# A nanobody against a HicB family antitoxin

A surface that mixes hydrocarbon, charged side chains and exposed backbone poses a problem of matching: a partner must cover the nonpolar parts without stranding polar groups away from water. One such surface, built from strands, helices and loops, belongs to a type II toxin-antitoxin system HicB family antitoxin from an unclassified Mesorhizobium.

The target sequence, possibly one domain of the protein: MMDKTAIRLVVFKDGDHYIAQALEVDIAAQGDTPEEASRRLGIALNAEARDAKAEGRNLLDLGPAPETVRVLYEDRVVSREQKMVA

The starting binder, a nanobody of 119 residues: QVQLVESGGGLVQAGGSLRLSCGASGTISSALYTGWYRQASGKQRELVASILRSGSTYYADSVKGRFTISRDNAKNTVYLQMNSLKPEDTAVYYCKAGILRGGVYGPYWGQGTQVTVSS

Here is the predicted structure of the unmutated complex.
């Protein structure tokens, strides 16, 4: 039985850093490169999924990223990715 | 645990003004976003205004020209200046921010502050 959730993310530039923001869950991570930000986000998503399961919550209960973050950063997006979260 | 604290709500006559404040025990000044939401009795919570770390702002159409969101990094506080208040602005106002904790940005909500505008 596969207990995985597909989570889309956008990576955008913010000053001298990159932010990877998950869309279906309002979690983000920062890195010095897009790849580092995305990797750190993956770690954070898996950790939150584990904590939610242990507490009897759904990962998605945290709620989605605010649409204004997506809309207002649209011109700074450098990649769009998807991660499978256990 | 990070908690956001709203202040500045109260009772005001139509046409009046209030300034709401949102502070945190953590660093709200570096939050990815800070937004003000409101919920009138019997209605869904709606976004009123937002300010991103970049300084970009958003306003709901119903408040444009009357409300102004701003951030004071030195005081670690985000403000909502509400002018020309109308009875339909009556609601509980909530602050929400994307705050860094344990290396991860996630959402935090305040407890809310009541704004009541009498006709």
């Amino acid at each position: 039985m596969m207990d995985k959730t597909a989570i889309r993310l956008v990576v955008f530039k913010d000053g001298d850093h990159y932010i990877a923001q998950a869309l279906e869950v309002d979690i983000a991570a920062q890195g010095d490169t897009p790849e580092e930000a995305s990797r750190r986000l993956g770690i954070a998503l898996n950790a939150e999924a584990r904590d939610a399961k242990a507490e009897g919550r759904n990962l998605l209960d945290l709620g989605p990223a605010p649409e204004t973050v997506r809309v207002l950063y649209e011109d700074r997006v450098v990649s769009r990715e998807q991660k499978m979260v256990a | 645990q990070v908690q956001l604290v709203e202040s500045g709500g109260g009772l005001v006559q139509a046409g009046g003004s209030l300034r709401l404040s949102c502070g945190a025990s953590g660093t709200i000044s570096s939050a990815l976003y800070t937004g003000w939401y409101r919920q009138a009795s019997g209605k869904q919570r709606e976004l009123v205004a937002s300010i991103l770390r970049s300084g970009s702002t958003y306003y709901a159409d119903s408040v444009k020209g009357r409300f102004t969101i701003s951030r004071d990094n030195a005081k670690n506080t985000v403000y909502l200046q509400m002018n020309s208040l109308k009875p339909e602005d009556t609601a509980v106002y909530y602050c929400k921010a994307g705050i860094l904790r344990g290396g991860v940005y996630g959402p935090y909500w305040g407890q809310g502050t009541q704004v009541t505008v009498s006709s």

Numbering runs sequentially along each chain and follows no antibody scheme. Every structure and outcome here is a computed prediction, with no laboratory measurement behind it. Each trial is compared with the current lead, initially the starting binder.

## The base of CDR3 and the CDR1 loop

In this binder, K96Y is predicted to reduce binding sharply. Lys96, at the base of CDR3, only grazes the target's Asp26, Pro64 and Pro66, whereas tyrosine rests against Pro66. These contacts hardly explain the loss, though removing a positive charge near Asp26 may matter. Lysine stays.

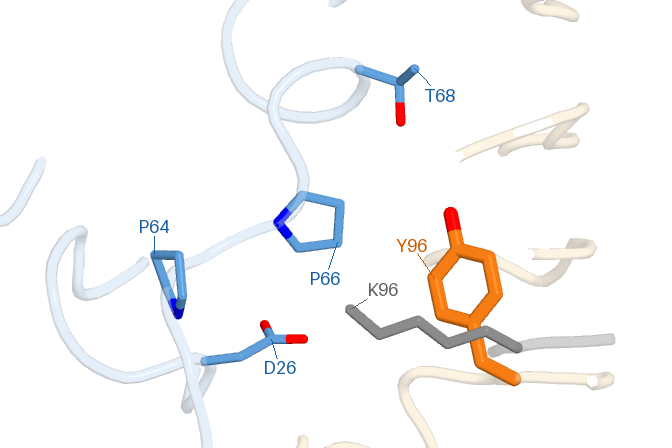
K96Y near the target's Asp26, Pro64 and Pro66, with the old side chain gray, the new one orange and target residues blue. In every panel, a dashed line is a polar contact in that particular model; a bond that most other predictions lack is treated as absent in the text.

If L32S is applied, predicted binding falls steeply. Leu32 in CDR1 lies against the target's Ile19, while serine finds no lasting partner. A new backbone hydrogen bond from the binder's Gly103 to the target's Gln30 does not compensate, suggesting that nonpolar cover at Ile19 matters. Leucine stays.

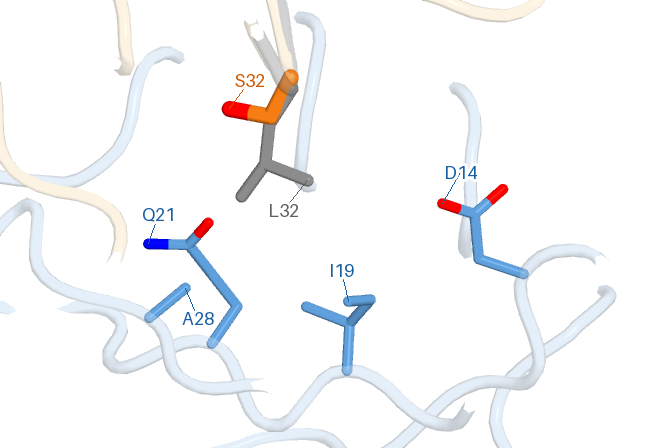
L32S beside the target's Asp14, Ile19, Gln21 and Ala28.

## CDR2 and the helical face

Consider S54D/T57N, which leaves modelled binding about the same. In CDR2, Ser54 touches the target's Tyr73, and aspartate instead pairs with its Arg76. Position 57 only brushes the target's Leu72 either way. The salt bridge may barely repay the cost of shedding water, and neither swap is kept.

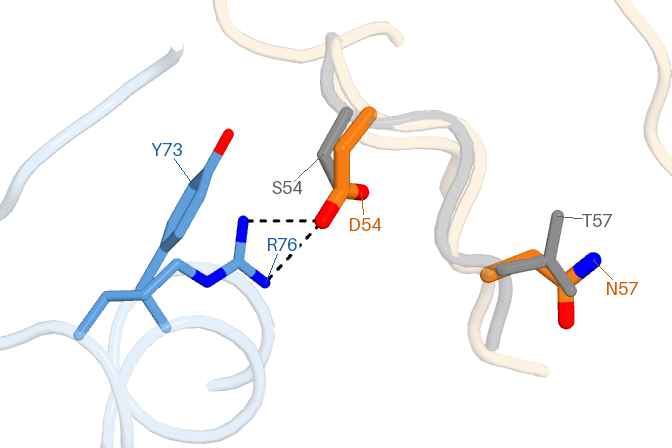
S54D/T57N with the target's Tyr73 and Arg76.

Y33P/L52N/V104I greatly reduces predicted binding. In the lead, Tyr33 hydrogen-bonds to the target's Asp26 and covers Pro66 and Val69. The binder's Leu52 meets the target's Val69, Leu72 and Tyr73, and Val104 meets its Ala44. The variant cannot be placed reliably, so blame cannot be assigned, although lost aromatic and nonpolar surface is a plausible cause. It is discarded.

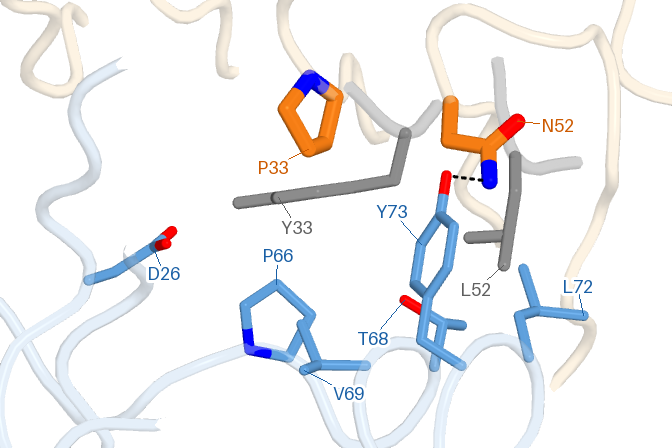
Y33P and L52N with the target's Asp26, Pro66, Val69, Leu72 and Tyr73.

With S54Q/Y105I/P107Q, binding is expected to go down. Gln54 still touches the target's Tyr73. In CDR3, Ile105 keeps the backbone hydrogen bond to the target's Ala28 and reaches Ile19, but lacks tyrosine's bond to Gln30. Gln107 hydrogen-bonds to the target's Asp26 while giving up proline's contact with Leu62. Losing the ring at 105 or the rigidity at 107 could be responsible, and the lead stands.

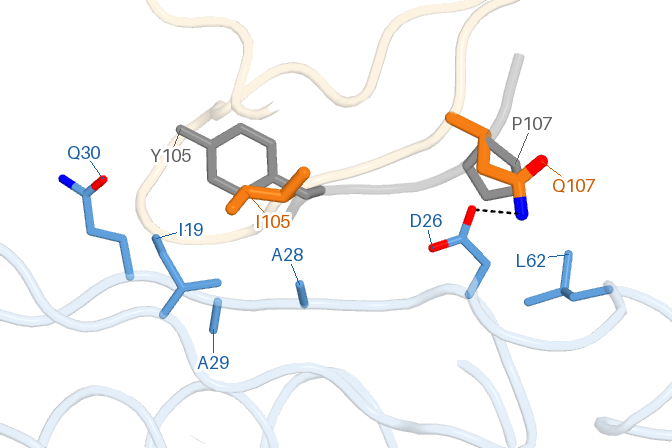
Y105I and P107Q with the target's Ile19, Asp26, Ala28, Gln30 and Leu62.

Take L52I/Y58L, which improves predicted binding. Ile52 holds the target's Leu72 and Tyr73 but releases Val69. Where Tyr58 lay on the target's Thr68, leucine meets Glu67, Val71 and Leu72, and the binder's Leu32 now reaches the target's Phe12. Branched hydrocarbon seems to suit this helix, though neither swap is tested alone. The pair enters the current lead.

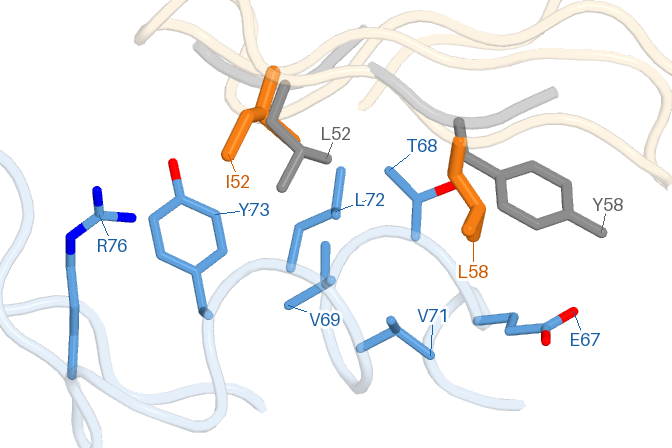
L52I/Y58L against the target's Glu67, Thr68, Val69, Val71, Leu72 and Tyr73.

L58K/G103L/P107R sharply reduces computed binding. Lys58 leaves the helical patch and lies loosely near the target's Gly56 and Arg57. Position 103 moves from the edge of the target's Gln30 to Phe12, and position 107 trades its Asp26 for a salt bridge with Asp51. Such different partners suggest that the whole nanobody has shifted. None of the swaps is kept.

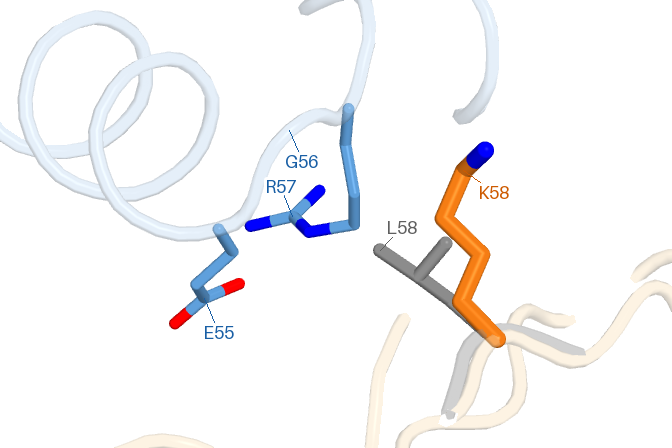
L58K near the target's Glu55, Gly56 and Arg57, with the old binder laid onto the new pose.

If S50H/I52T/V104R is applied, predicted binding drops. His50 preserves serine's hydrogen bond to the target's Thr68 and adds Pro66. Arg104 extends beyond the target's Ala44 to Ile27 and pairs with Glu48. However, Thr52 lets go of the target's Leu72, and Leu32 loses its Phe12. Thinner nonpolar packing may outweigh the new charge pair, and the lead is unchanged.

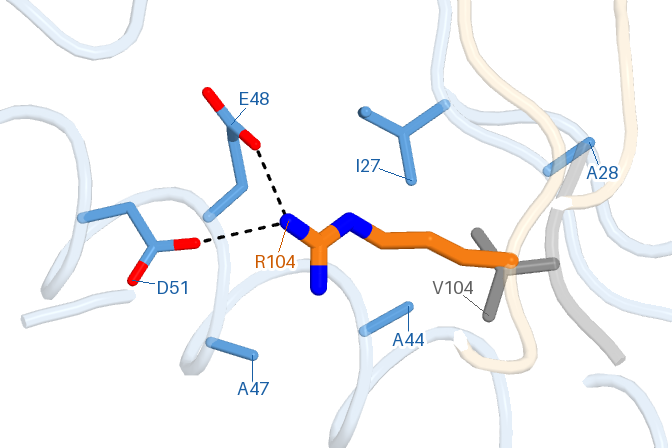
V104R with the target's Ile27, Ala44, Glu48 and Asp51.

## CDR3 along the strand edge

Consider G103N, which strengthens modelled binding. Gly103 only skims the target's strand from Ala28 to Gln30. Asparagine pairs backbone to backbone with Gln30, and both hydrogen-bonds to and rests against the target's Arg40. The binder's Leu100 and Tyr105 also settle onto Gln30. This single swap appears to seat the loop along the strand, and it joins the current lead.

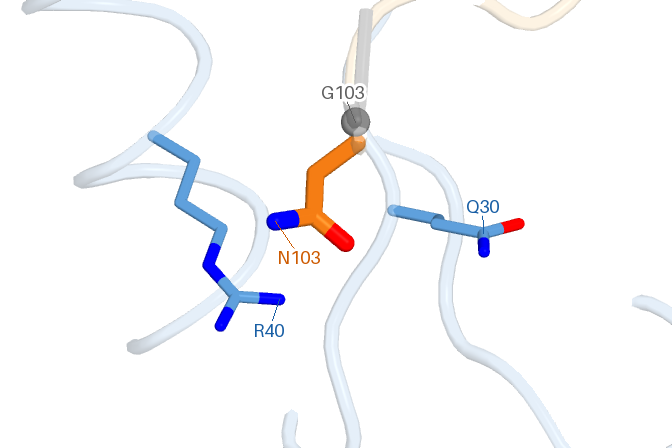
G103N with the target's Gln30 and Arg40.

L100N/V104P is predicted to reduce binding greatly. Asn100 loses leucine's hold on the target's Gln30, while Pro104 keeps its Ala44 and adds Ile27. The neighboring Asn103 still bonds to Gln30, but loses the backbone pairing and its hydrogen bond to Arg40. Proline may force the loop out of shape, although the effect of Asn100 cannot be separated. Both are dropped.

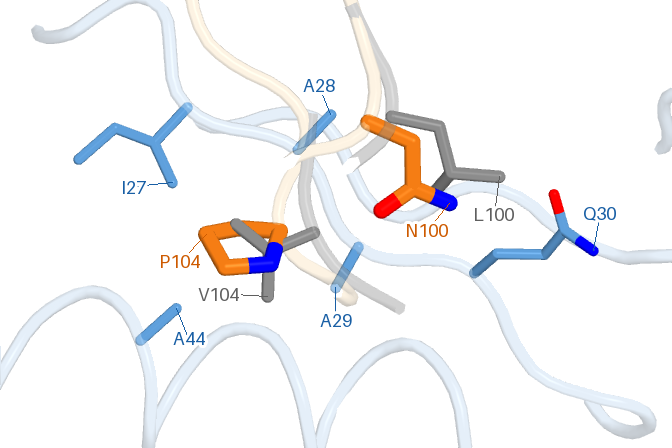
L100N/V104P with the target's Ile27, Ala28, Ala29, Gln30 and Ala44.

With L32D/R53F/N103R, expected binding falls steeply. The swaps remove Leu32 from the target's Phe12, Ile19, Val69 and Tyr73, Arg53 from its salt bridge with the target's Asp14, and Asn103 from its Gln30 and Arg40. No dependable complex emerges. A carboxylate in a greasy patch, a lost charge pair and arginine facing arginine could each contribute. The lead stands.

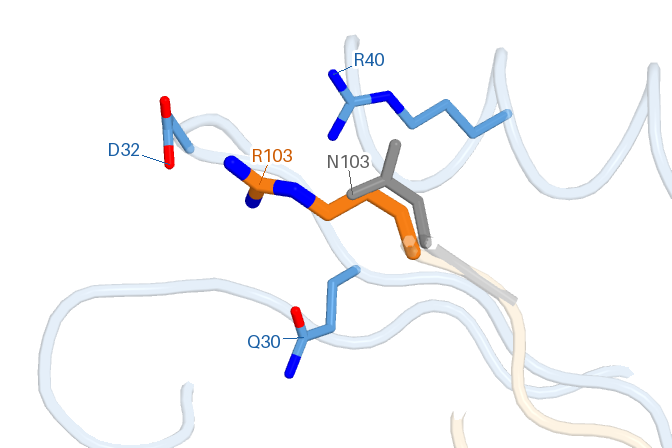
N103R with the target's Gln30, Asp32 and Arg40.

Take S54E, which makes little difference to predicted binding. Ser54 barely reaches the target's Arg76, whereas glutamate lies along it and forms a salt bridge. As with aspartate earlier, the pairing probably offers little beyond what water already provides. Serine remains.

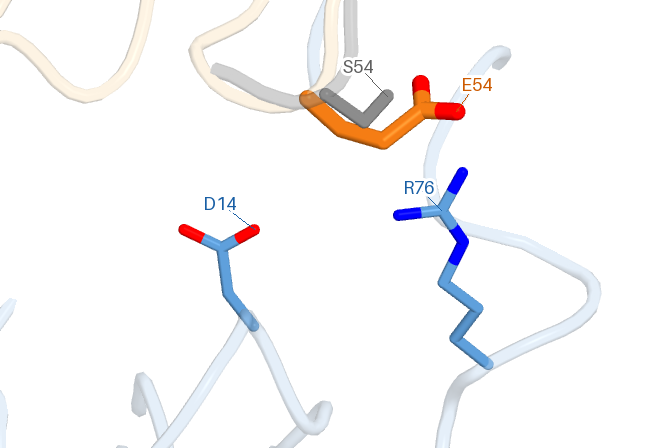
S54E with the target's Asp14 and Arg76.

S30T/Y105F/G106R boosts computed binding. Position 30 in CDR1 has no lasting contact before or after. Phe105 gives up tyrosine's hydrogen bond to the target's Gln30, keeps the backbone bond to Ala28 and extends its packing to Ala29. Gly106 only grazed the target's Asp26, but arginine pairs with its Glu48. Meanwhile, the binder's Arg53 and Asn103 gain hydrogen bonds to Gln30, and Asn103 loses its bond to Arg40. The ring's fit and the salt bridge may both help, and all three swaps enter the current lead.

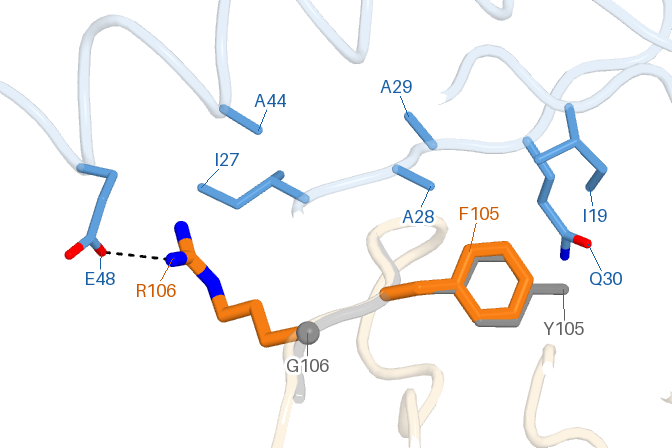
Y105F and G106R with the target's Ile19, Ala28, Ala29, Gln30 and Glu48.

If R53S/V104P is applied, predicted binding drops sharply. Ser53 hydrogen-bonds to the target's Asp14 and Tyr73, but lacks arginine's salt bridge and its reach to Gln30. Pro104 again adds the target's Ile27, while the binder's Asn103 loses its hydrogen bonds to Gln30. The repeated loss of backbone pairing casts suspicion on proline, without clearing Ser53. Neither is kept.

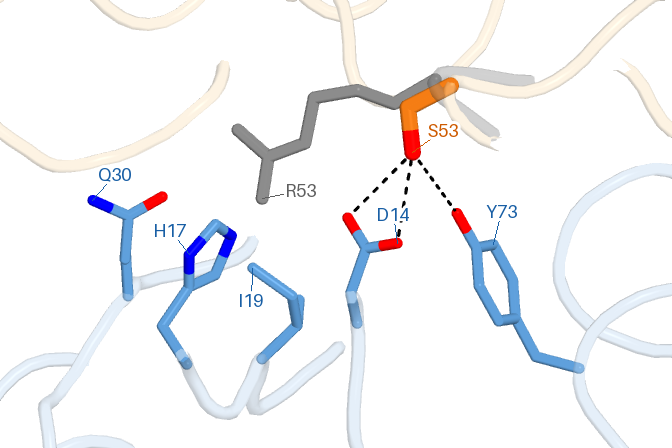
R53S with the target's Asp14, His17, Gln30 and Tyr73.

## The patch between strands and helix

Consider L32Y/Y33A/T57G, which weakens modelled binding. Tyr32 retains leucine's partners, adds the target's Ala28 and hydrogen-bonds to its Gln21. Ala33, however, abandons the target's Asp26 and Pro66 and scarcely reaches Val69. Position 57 stays marginal. Losing the ring at 33 is the likeliest cost, and the lead is retained.

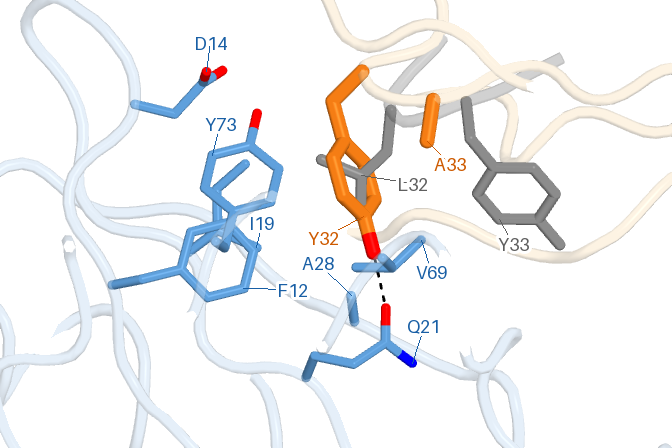
L32Y and Y33A with the target's Phe12, Ile19, Gln21, Ala28, Val69 and Tyr73.

I52Y/R53K reduces predicted binding. Tyr52 spreads beyond isoleucine's contacts onto the target's Phe12 and Val69, while the binder's Leu32 loses both of these and Tyr73. Lys53 keeps the salt bridge to the target's Asp14 but not the bond to Gln30. The larger ring may simply displace a useful neighbor. Both swaps are set aside.

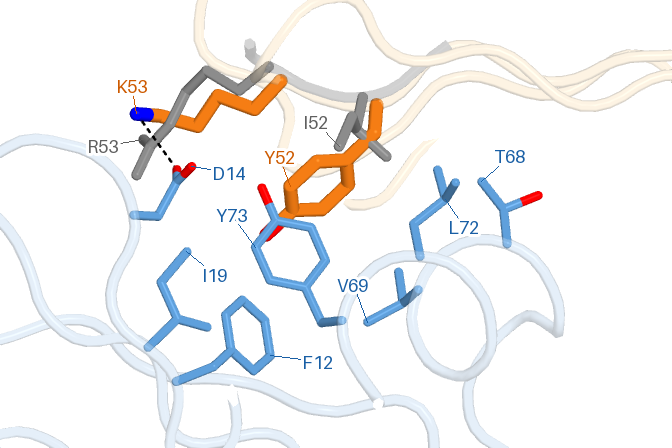
I52Y/R53K with the target's Phe12, Asp14, Val69, Leu72 and Tyr73.

With T57Y/L58M, binding is expected to stay about level. Even tyrosine at 57 only brushes the target's Leu72. Met58 keeps the target's Val71 and exchanges Leu72 for Thr68, apparently an even trade between nonpolar side chains. The lead is unchanged.

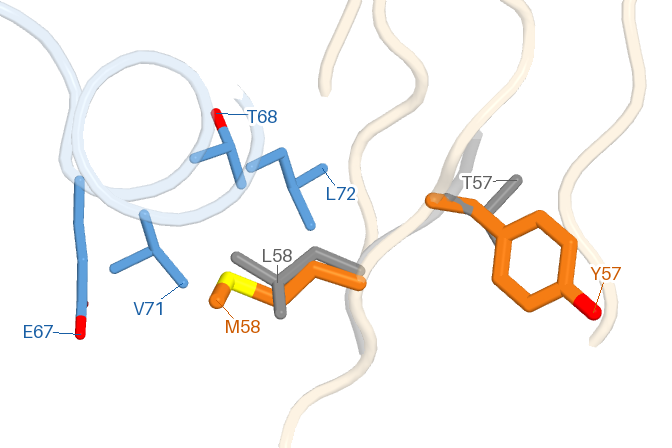
T57Y/L58M with the target's Glu67, Thr68, Val71 and Leu72.

Take Y33R/L100N/N103L, which lowers predicted binding. Arg33 pairs with the target's Asp26 and hydrogen-bonds to Gln21 and Tyr73, but leaves Pro66, and the binder's Leu32 loses the target's Phe12, Val69 and Tyr73. Asn100 again finds no steady partner. Leu103 preserves the backbone pairing with the target's Gln30 but loses asparagine's additional bond. New polar links seem not to replace the lost packing, and the swaps are dropped.

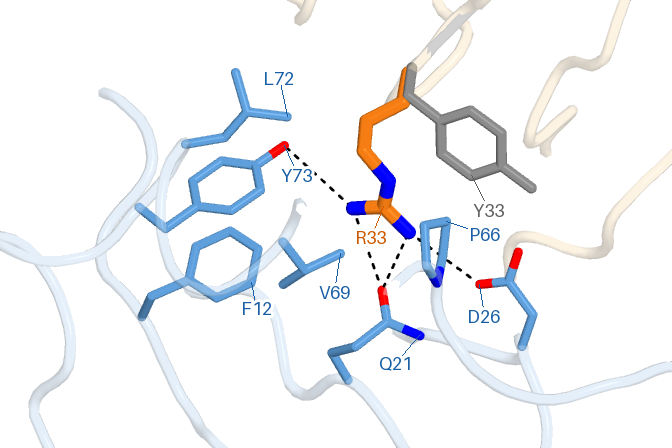
Y33R with the target's Gln21, Asp26, Pro66, Val69 and Tyr73.

## What the target asks of a binder

The best design carries S30T/L52I/Y58L/G103N/Y105F/G106R. It is predicted to bind far better than the starting nanobody, with a confidently modelled interface.

Its sequence: QVQLVESGGGLVQAGGSLRLSCGASGTISTALYTGWYRQASGKQRELVASIIRSGSTLYADSVKGRFTISRDNAKNTVYLQMNSLKPEDTAVYYCKAGILRGNVFRPYWGQGTQVTVSS

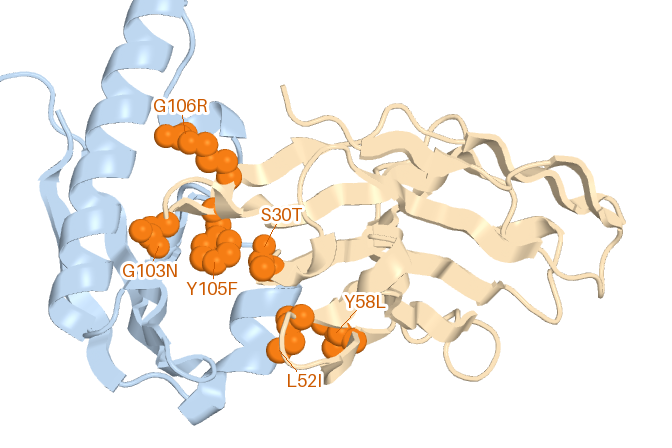
The final complex, with the target pale blue, the binder pale orange and side chains that differ from the start as orange spheres.

The predictions favor a nonpolar center. The binder's Leu32 covers the target's Phe12, Ile19, Val69 and Tyr73, and Tyr33 combines ring packing with a hydrogen bond to its Asp26. Medium-sized hydrophobic side chains at binder positions 52 and 58 suit the helix bearing Val71 and Leu72.

They also favor a CDR3 that pairs with the target's backbone at Ala28 and Gln30, using Asn103 and Phe105, supported by Leu100 and Val104. Around this, the binder's Arg53, Lys96 and Arg106 meet the target's Asp14, Asp26 and Glu48, respectively. Binder positions 54 and 57 appear tolerant but offer little.

The models discourage serine at binder position 32 and tyrosine at 96. Combined swaps also argue, less directly, against proline at 104, polar replacements or added bulk at 52, and removal of Tyr33 or Arg53. An extra salt bridge is not expected to rescue a design that disturbs the nonpolar center.